The target is a RelE/StbE family addiction module toxin.

Target sequence: MAYEIIWQPRATNAAVRFLQEDPQGLAAVYEAVDALGEDPRPRGSFAFGSTDIRRLHVGDYRVLYVIEEAVIRIIVTSLGRVPG

Starting minibinder sequence: MEEAKRRIEEIAGGNPPLSREELEALKQVIISEPSPLEIVEALNFFLENIYGLPVPGVDQFIVRMEQIFTKRFGLENPDVEDVGDVFVEVALEL

The two are predicted to dock like this:
Amino acid sequence: MAYEIIWQPRATNAAVRFLQEDPQGLAAVYEAVDALGEDPRPRGSFAFGSTDIRRLHVGDYRVLYVIEEAVIRIIVTSLGRVPG
Amino acid sequence: MEEAKRRIEEIAGGNPPLSREELEALKQVIISEPSPLEIVEALNFFLENIYGLPVPGVDQFIVRMEQIFTKRFGLENPDVEDVGDVFVEVALEL
Repeated sequence: MAYEIIWQPRATNAAVRFLQEDPQGLAAVYEAVDALGEDPRPRGSFAFGSTDIRRLHVGDYRVLYVIEEAVIRIIVTSLGRVPG
Repeated sequence: MEEAKRRIEEIAGGNPPLSREELEALKQVIISEPSPLEIVEALNFFLENIYGLPVPGVDQFIVRMEQIFTKRFGLENPDVEDVGDVFVEVALEL
């Protein structure tokens, strides 16, 4: 059973900004986030306060997301990039 | 969630920089939310509406927290109190 993935507006807006400057890096982010639907806690995902608040490492990107187990849903809350 | 937003506004009623005592109180409001999503939403509300960070600054704040987590905790599973402590630490850097 695949988790539904919902992007919050601020995460979507960040993705749009990064897409313009780093389209290949953002493609990797989208691929990794889509894969969370089948595997919500993969290698490269780490707890951020609990097992349900996650930080996913994708290259220079860090994706924050929340797993809502009861409704089989993932909420992508933030997207940032390490090097300036 | 609306009650958490009200509490955040009451504690941070003035402009930044906030005192350590104010930040510790904000930490408690944020980490006391009943669900993982509400904790994250309270944090985002604070960064966007109280600190008034420009969009790159909000992203940088969150990345800074994640970097500190990685350095301090590695791949271990910090709890919400640890998240709150790092939040205060990064906020004091501002």

All structures and changes in binding described here are computed predictions, not measurements.

Problem: Binder D79, in a loop, only grazes target G49. Is the D79T mutant predicted to attach better than the starting design, which is the first baseline?

Solution: No, it is predicted to attach about as before. Threonine grazes target G49 too, so the acidic charge probably contributes little here. The replacement is not kept.

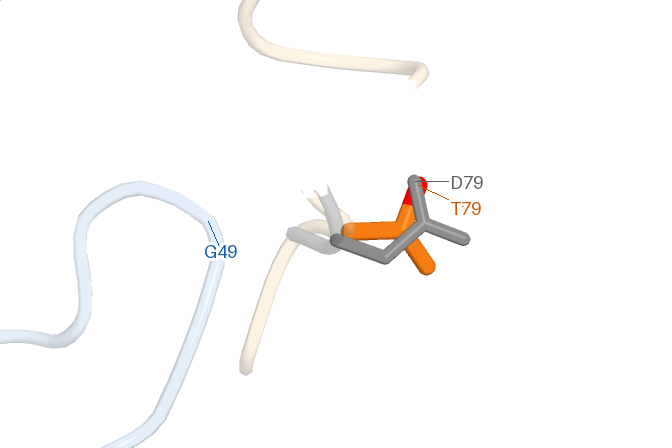
D79T beside target G49, with the old side chain in gray, the new one in orange and the target in blue. Throughout, dashed lines are the polar contacts of just the one model drawn; a bond that most other predictions lack is treated as absent in the text.

Problem: Binder E66, in helix 4, forms salt bridges with target R55 and R62 and a hydrogen bond to target H57. True or false: E66D is expected to outperform the baseline in binding.

Solution: True, it is expected to bind better. Aspartate keeps the same partners, while binder V63 gains contact with target R62 and binder F69 with target R55. Binder V80 loses its packing against target G49. The shorter acid may let helix 4 settle closer to this basic patch. E66D enters the baseline.

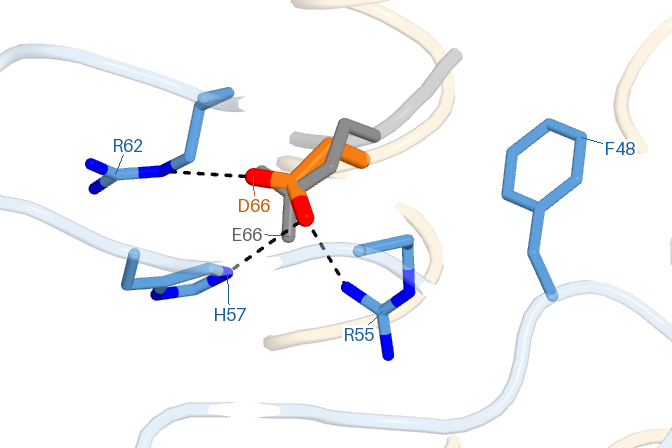
E66D among target F48, R55, H57 and R62.

Problem: Binder P36, in helix 3, rests against target D52 and I53. Is P36L modelled as a stronger binder than the baseline, or a weaker one?

Solution: It is modelled as weaker. Leucine keeps these contacts and adds target S50, so lost contact does not explain the result. Proline's rigid ring may help set the shape of this end of the helix, and it stays.

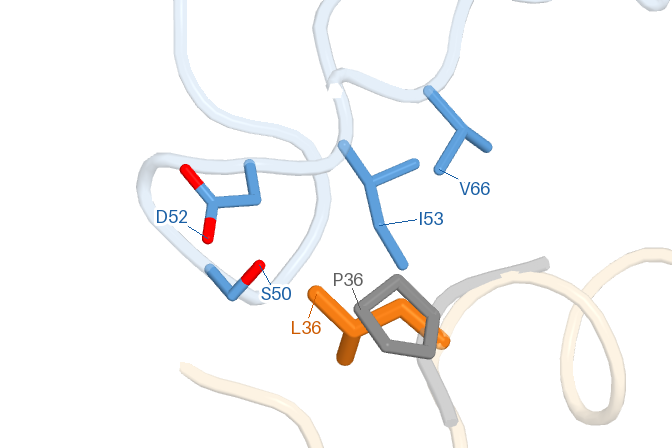
P36L with target S50, D52, I53 and V66.

Problem: Binder V55, in helix 4, brushes target R17, and binder L75, in a loop, has no steady partner in the baseline. Which is predicted to bind more tightly, V55D/L75R or the baseline?

Solution: The mutant, by a large predicted margin. Binder D55 lies against target R10, and binder R75 against target F46. Binder P56 meets target R17, and binder D59 gains a salt bridge to target R10, which binder N44 stops touching. An acid plausibly suits these arginines, and arginine can lie along an aromatic ring, but neither replacement can be credited alone. Both are carried forward.

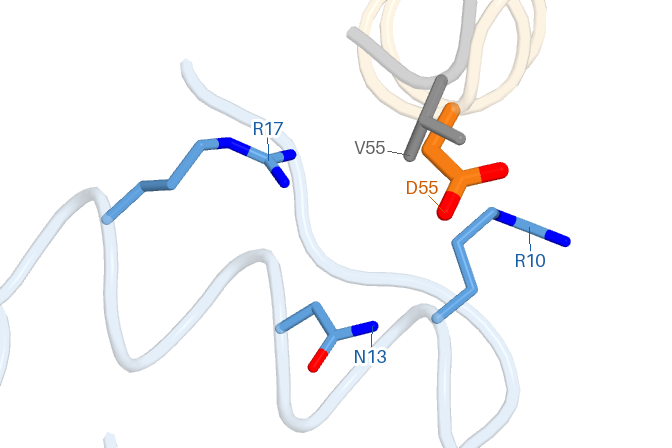
V55D near target R10, N13 and R17.

Problem: In helix 4, binder D59 forms a salt bridge with target R10, hydrogen-bonds to target S78 and touches target L79. Binder D66 engages target R55, H57 and R62. Is D59I/D66E predicted to be a poorer binder than the baseline?

Solution: Yes, far poorer in the prediction. Binder I59 touches target R10 but cannot make the polar bonds, while binder E66 keeps the aspartate's partners. Binder Q60 also loses its hydrogen bond to the backbone of target R81. Glutamate has already fared worse at position 66, so both replacements may contribute. Neither is kept.

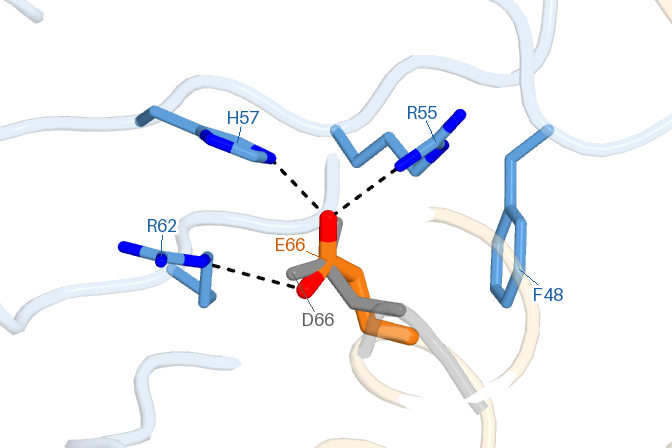
D66E among target F48, R55, H57 and R62.

Problem: Binder V80, in helix 5, shares a backbone-to-backbone hydrogen bond with target G49. After V80A, is the binder expected to attach better than before?

Solution: No, the expected binding is about the same. The bond persists, as it needs no particular side chain, and binder V83 gains contact with target G49. The baseline keeps valine.

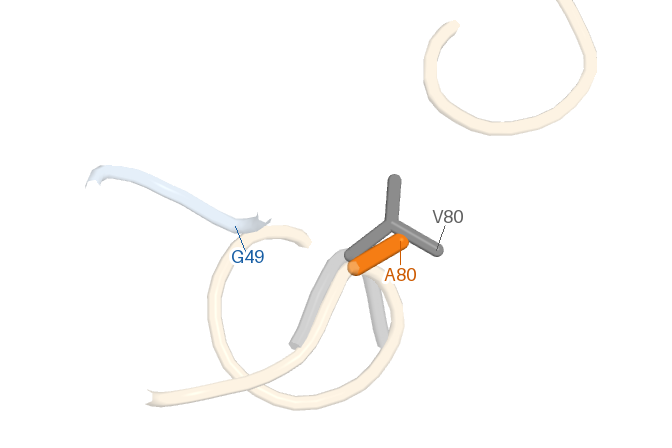
V80A beside target G49.

Problem: In helix 4, binder V58 leans on target R10 and binder I62 on target L64. True or false: V58Y/I62N is predicted to outperform the baseline.

Solution: False, it is predicted to underperform by a wide margin. Tyrosine hydrogen-bonds to target R10 and touches target S78, while asparagine leaves target L64 and only skims S78. Binder V40 also loses target L64, and binder D59 loses its bonds to target R10 and S78. A polar residue on a hydrophobic patch and a crowding ring are both plausible causes. The mutant is discarded.

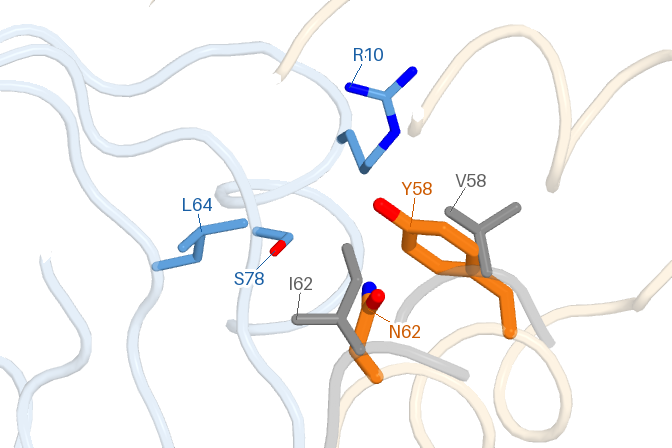
V58Y/I62N with target R10, L64 and S78.

Problem: Binder D55, in helix 4, sits against target R10. Which better describes D55E in the prediction, stronger than the baseline or weaker?

Solution: Neither; its predicted binding is equivalent. Glutamate stays against target R10 and adds a hydrogen bond to target N13 without evident benefit. This site seems to accept either length of acid, and aspartate remains.

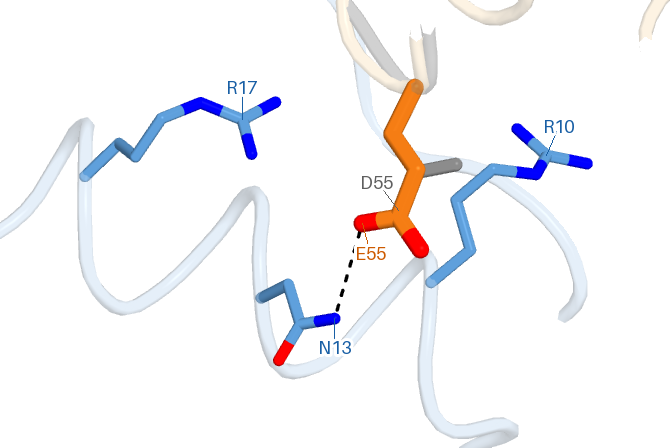
D55E near target R10, N13 and R17.

Problem: Binder F69, in helix 4, nestles against target F48 and R55. Compare F69L with the baseline: which is modelled to bind more tightly?

Solution: F69L is modelled as tighter. Leucine keeps both partners, and binder V83 gains contact with target G49. Binder R75 also comes close to the like charge of target R43, a possible cost. The smaller hydrophobic side chain may fit more easily than the rigid ring. F69L joins the baseline.

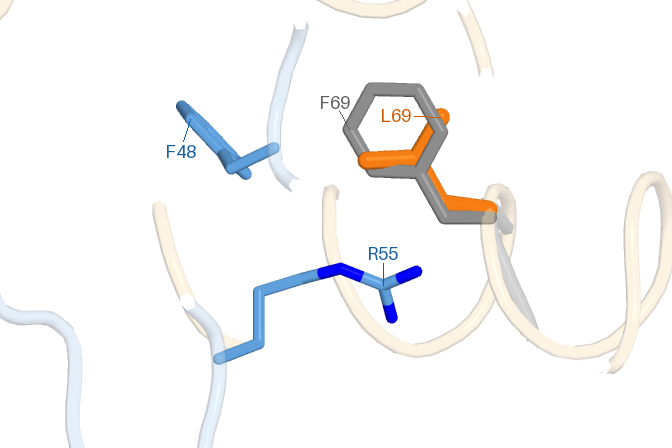
F69L with target F48 and R55.

Problem: Binder D59, in helix 4, has a salt bridge to target R10, a hydrogen bond to target S78 and contact with target L79. Is D59N expected to be a poorer binder than the baseline?

Solution: No, it is expected to be equivalent. Asparagine gives up the salt bridge but keeps the bond to target S78 and adds one to the backbone of target L79. Binder D55 now pairs with target R10, which may compensate, although binder N44 and R75 lose some interactions. Aspartate stays.

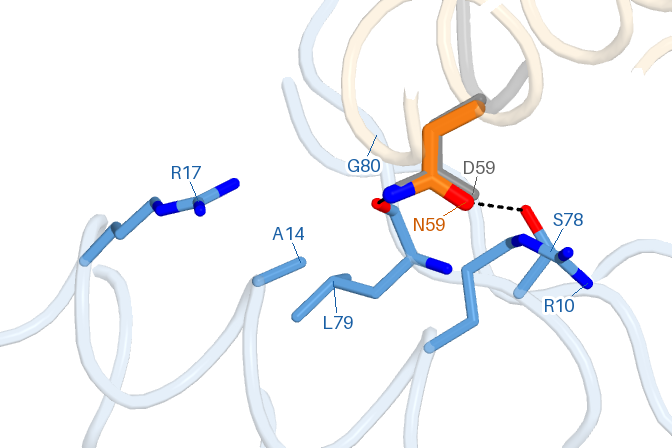
D59N with target R10, R17, S78 and L79.

Problem: Binder loop residues N77 and P78 touch target A47, and the proline's backbone hydrogen-bonds to that of target G49. Is N77I/P78Q predicted to attach better than the baseline?

Solution: No, predicted attachment is about as before. Isoleucine only grazes target A47, and glutamine brushes target A47 through S50 and R55 without the backbone bond. The contacts do not explain why this looser arrangement costs so little. The baseline is unchanged.

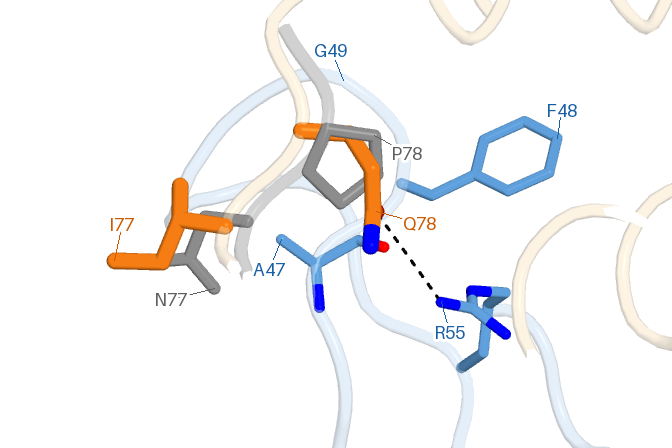
N77I/P78Q near target A47, F48, G49 and R55.

Problem: Binder E41, in helix 3, makes only slight contact with target Q8. True or false: E41F is expected to outperform the baseline.

Solution: False, the two are expected to tie. The ring rests on target Q8, and binder L37 and V40 gain contact with target I75 and V66, respectively. Covering a polar side chain with a hydrophobic one may bring little net benefit. Glutamate is retained.

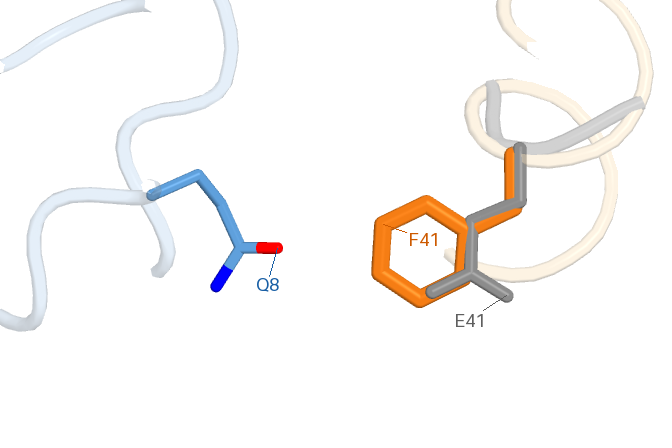
E41F beside target Q8.

Problem: Binder L37, in helix 3, makes hydrophobic contact with target V66. Is L37V predicted to be a stronger binder than the baseline, or a weaker one?

Solution: Neither; it is predicted to bind equivalently. Valine still meets target V66 and also touches target E68, so a smaller aliphatic side chain appears sufficient. Leucine stays.

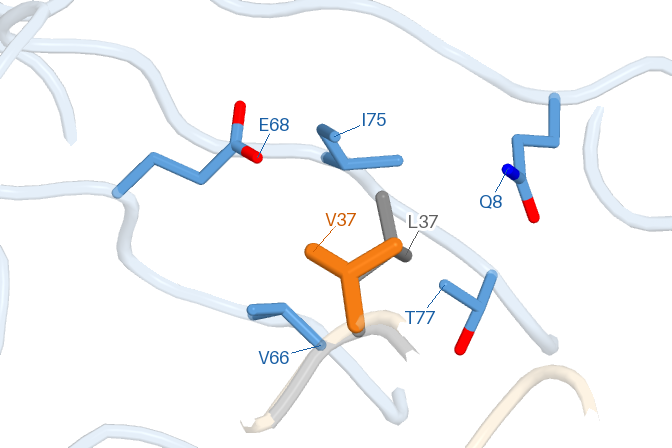
L37V with target Q8, V66, E68, I75 and T77.

Problem: Binder N44, in helix 3, hydrogen-bonds to target R10. Binder D59, in helix 4, forms a salt bridge with that arginine and contacts target S78 and L79. Which is computed to bind more tightly, N44D/D59N or the baseline?

Solution: Neither; their computed binding looks equivalent. Binder D44 and D55 form salt bridges with target R10, while binder N59 hydrogen-bonds to target S78 and the backbone of target L79. The arginine seems able to take its countercharge from several directions. Neither replacement is kept.

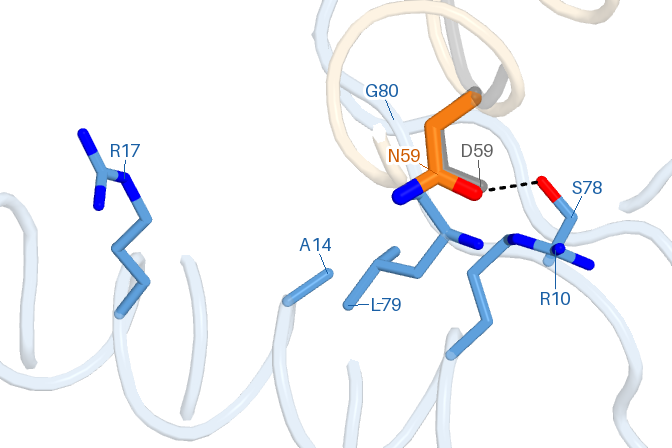
D59N, from the double mutant, with target R10, R17, S78 and L79.

Problem: In helix 4, binder Q60 hydrogen-bonds to the backbone of target R81, and binder Q67 skims target V82 and P83. Is Q60W/Q67I predicted to be a poorer binder than the baseline?

Solution: Yes, it is predicted to be poorer. Tryptophan finds no steady partner, and isoleucine only grazes target V82. Binder N44 and D55 lose their interactions with target R10, though helix 3 gains other contacts. The lost backbone bond and poorly buried hydrophobic side chains may both matter. Both glutamines stay.

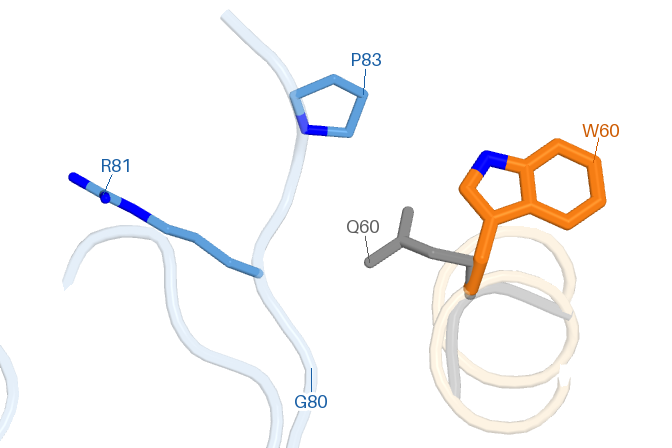
Q60W near target G80, R81 and P83.

Problem: Binder N44, in helix 3, shares a hydrogen bond with target R10. After N44W, is the binder expected to attach better than before?

Solution: No, it is expected to attach less well. Tryptophan spreads across target R10, L64, T77 and S78, but its predecessor's hydrogen bond is gone, as is that between binder D59 and target S78. The bulky ring probably disturbs this polar network, despite a new salt bridge from binder D55 to target R10. Asparagine remains.

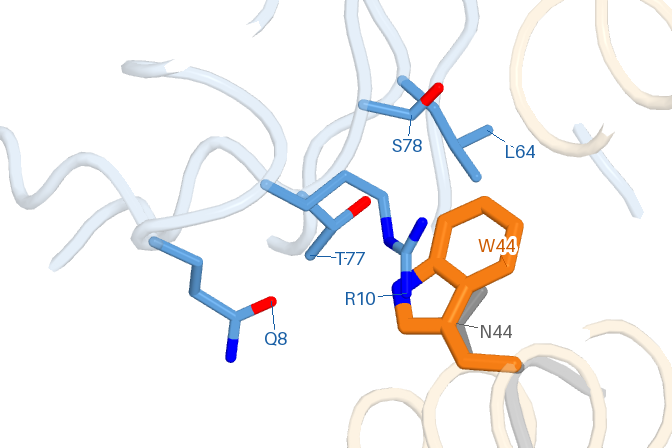
N44W among target Q8, R10, L64, T77 and S78.

Problem: Binder L26, in helix 2, has no lasting contact with the target, and binder V80, in helix 5, bonds through its backbone to target G49. True or false: L26V/V80A is predicted to outperform the baseline.

Solution: True, it is predicted to bind better. Binder V26 still lacks a steady partner, and A80 keeps the backbone bond. Binder E41 gains a hydrogen bond to target Q8, while binder Q60 loses its bond to target R81. Since V80A alone ties with an earlier baseline, L26V or the combination may act indirectly, perhaps through the binder's own packing. Both are carried forward.

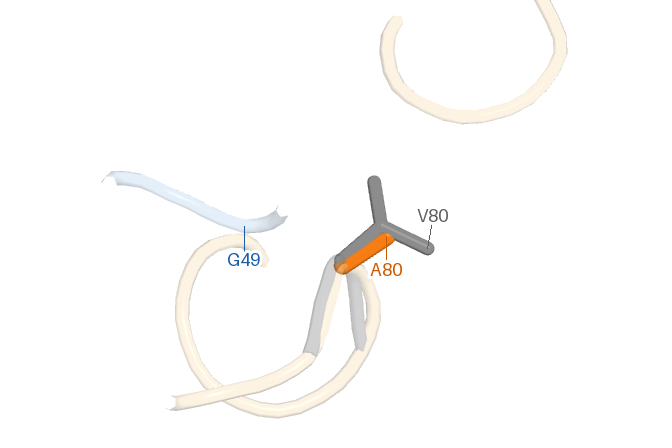
V80A, from the double mutant, beside target G49.

Problem: Binder A80, in helix 5, holds the backbone bond to target G49. Is A80N modelled as a stronger binder than the baseline, or a weaker one?

Solution: Neither; it is modelled as equivalent. Asparagine rests on target G49 and hydrogen-bonds to the backbone of target S50 instead, apparently an even exchange. Alanine stays.

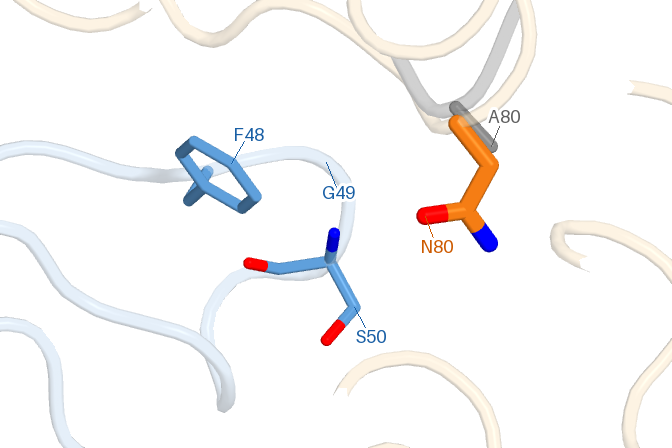
A80N with target F48, G49 and S50.

Problem: A80L puts a larger hydrophobic side chain on the same binder residue, whose backbone pairs with target G49. Is this mutant predicted to be a poorer binder than the baseline?

Solution: No, it is predicted to be equivalent. Leucine keeps the bond and also lies against target G49, while binder E41 loses its hydrogen bond to target Q8. Side-chain size seems to matter little here, and the replacement is not kept.

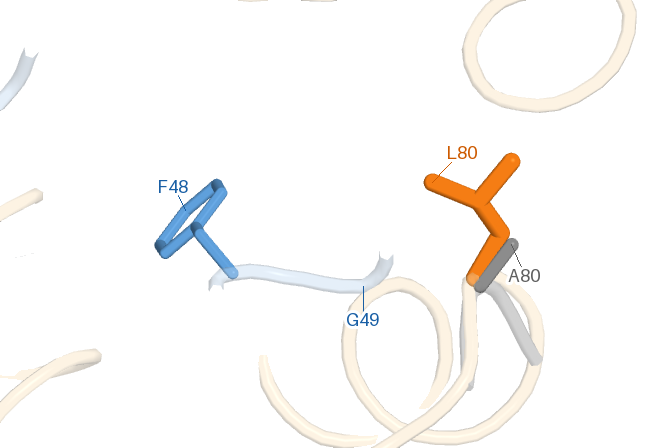
A80L with target F48 and G49.

The best design overall carries L26V/V55D/E66D/F69L/L75R/V80A. It has a confidently modelled interface and is predicted to bind far better than the start.

Final sequence: MEEAKRRIEEIAGGNPPLSREELEAVKQVIISEPSPLEIVEALNFFLENIYGLPDPGVDQFIVRMDQILTKRFGRENPDAEDVGDVFVEVALEL

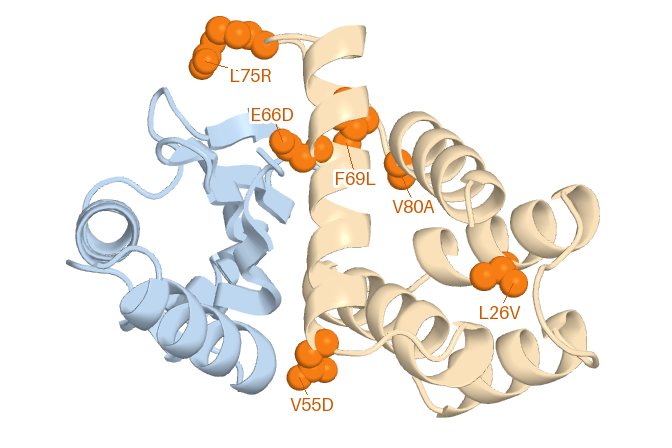
The whole final complex, with the target in pale blue, the binder in pale orange and the side chains that differ from the start as orange spheres.

The predictions favor a binder that meets this target's arginines with compact acidic and polar side chains. Aspartate is preferred to glutamate at binder position 66, facing target R55, H57 and R62. Around target R10 there is more freedom: either acid serves at binder position 55, and aspartate or asparagine at 44 and 59, in the combinations tried.

They also favor modest hydrophobic side chains, with binder V40 and I62 against target L64, binder V58 against target R10, and leucine over phenylalanine at binder position 69, beside target F48. Proline is preferred to leucine at binder position 36. Binder R75, on target F46, and binder V26 belong to favorable pairs, though their own shares are unknown. Binder positions 37, 41 and 77 to 80 tolerate the replacements tried.

The predictions argue against tryptophan at binder position 44 and, less certainly because the evidence comes from double mutants, against bulky rings at 58 and 60, isoleucine at 59 and 67, and a polar residue at 62. Extra contact alone is no assurance of better predicted binding.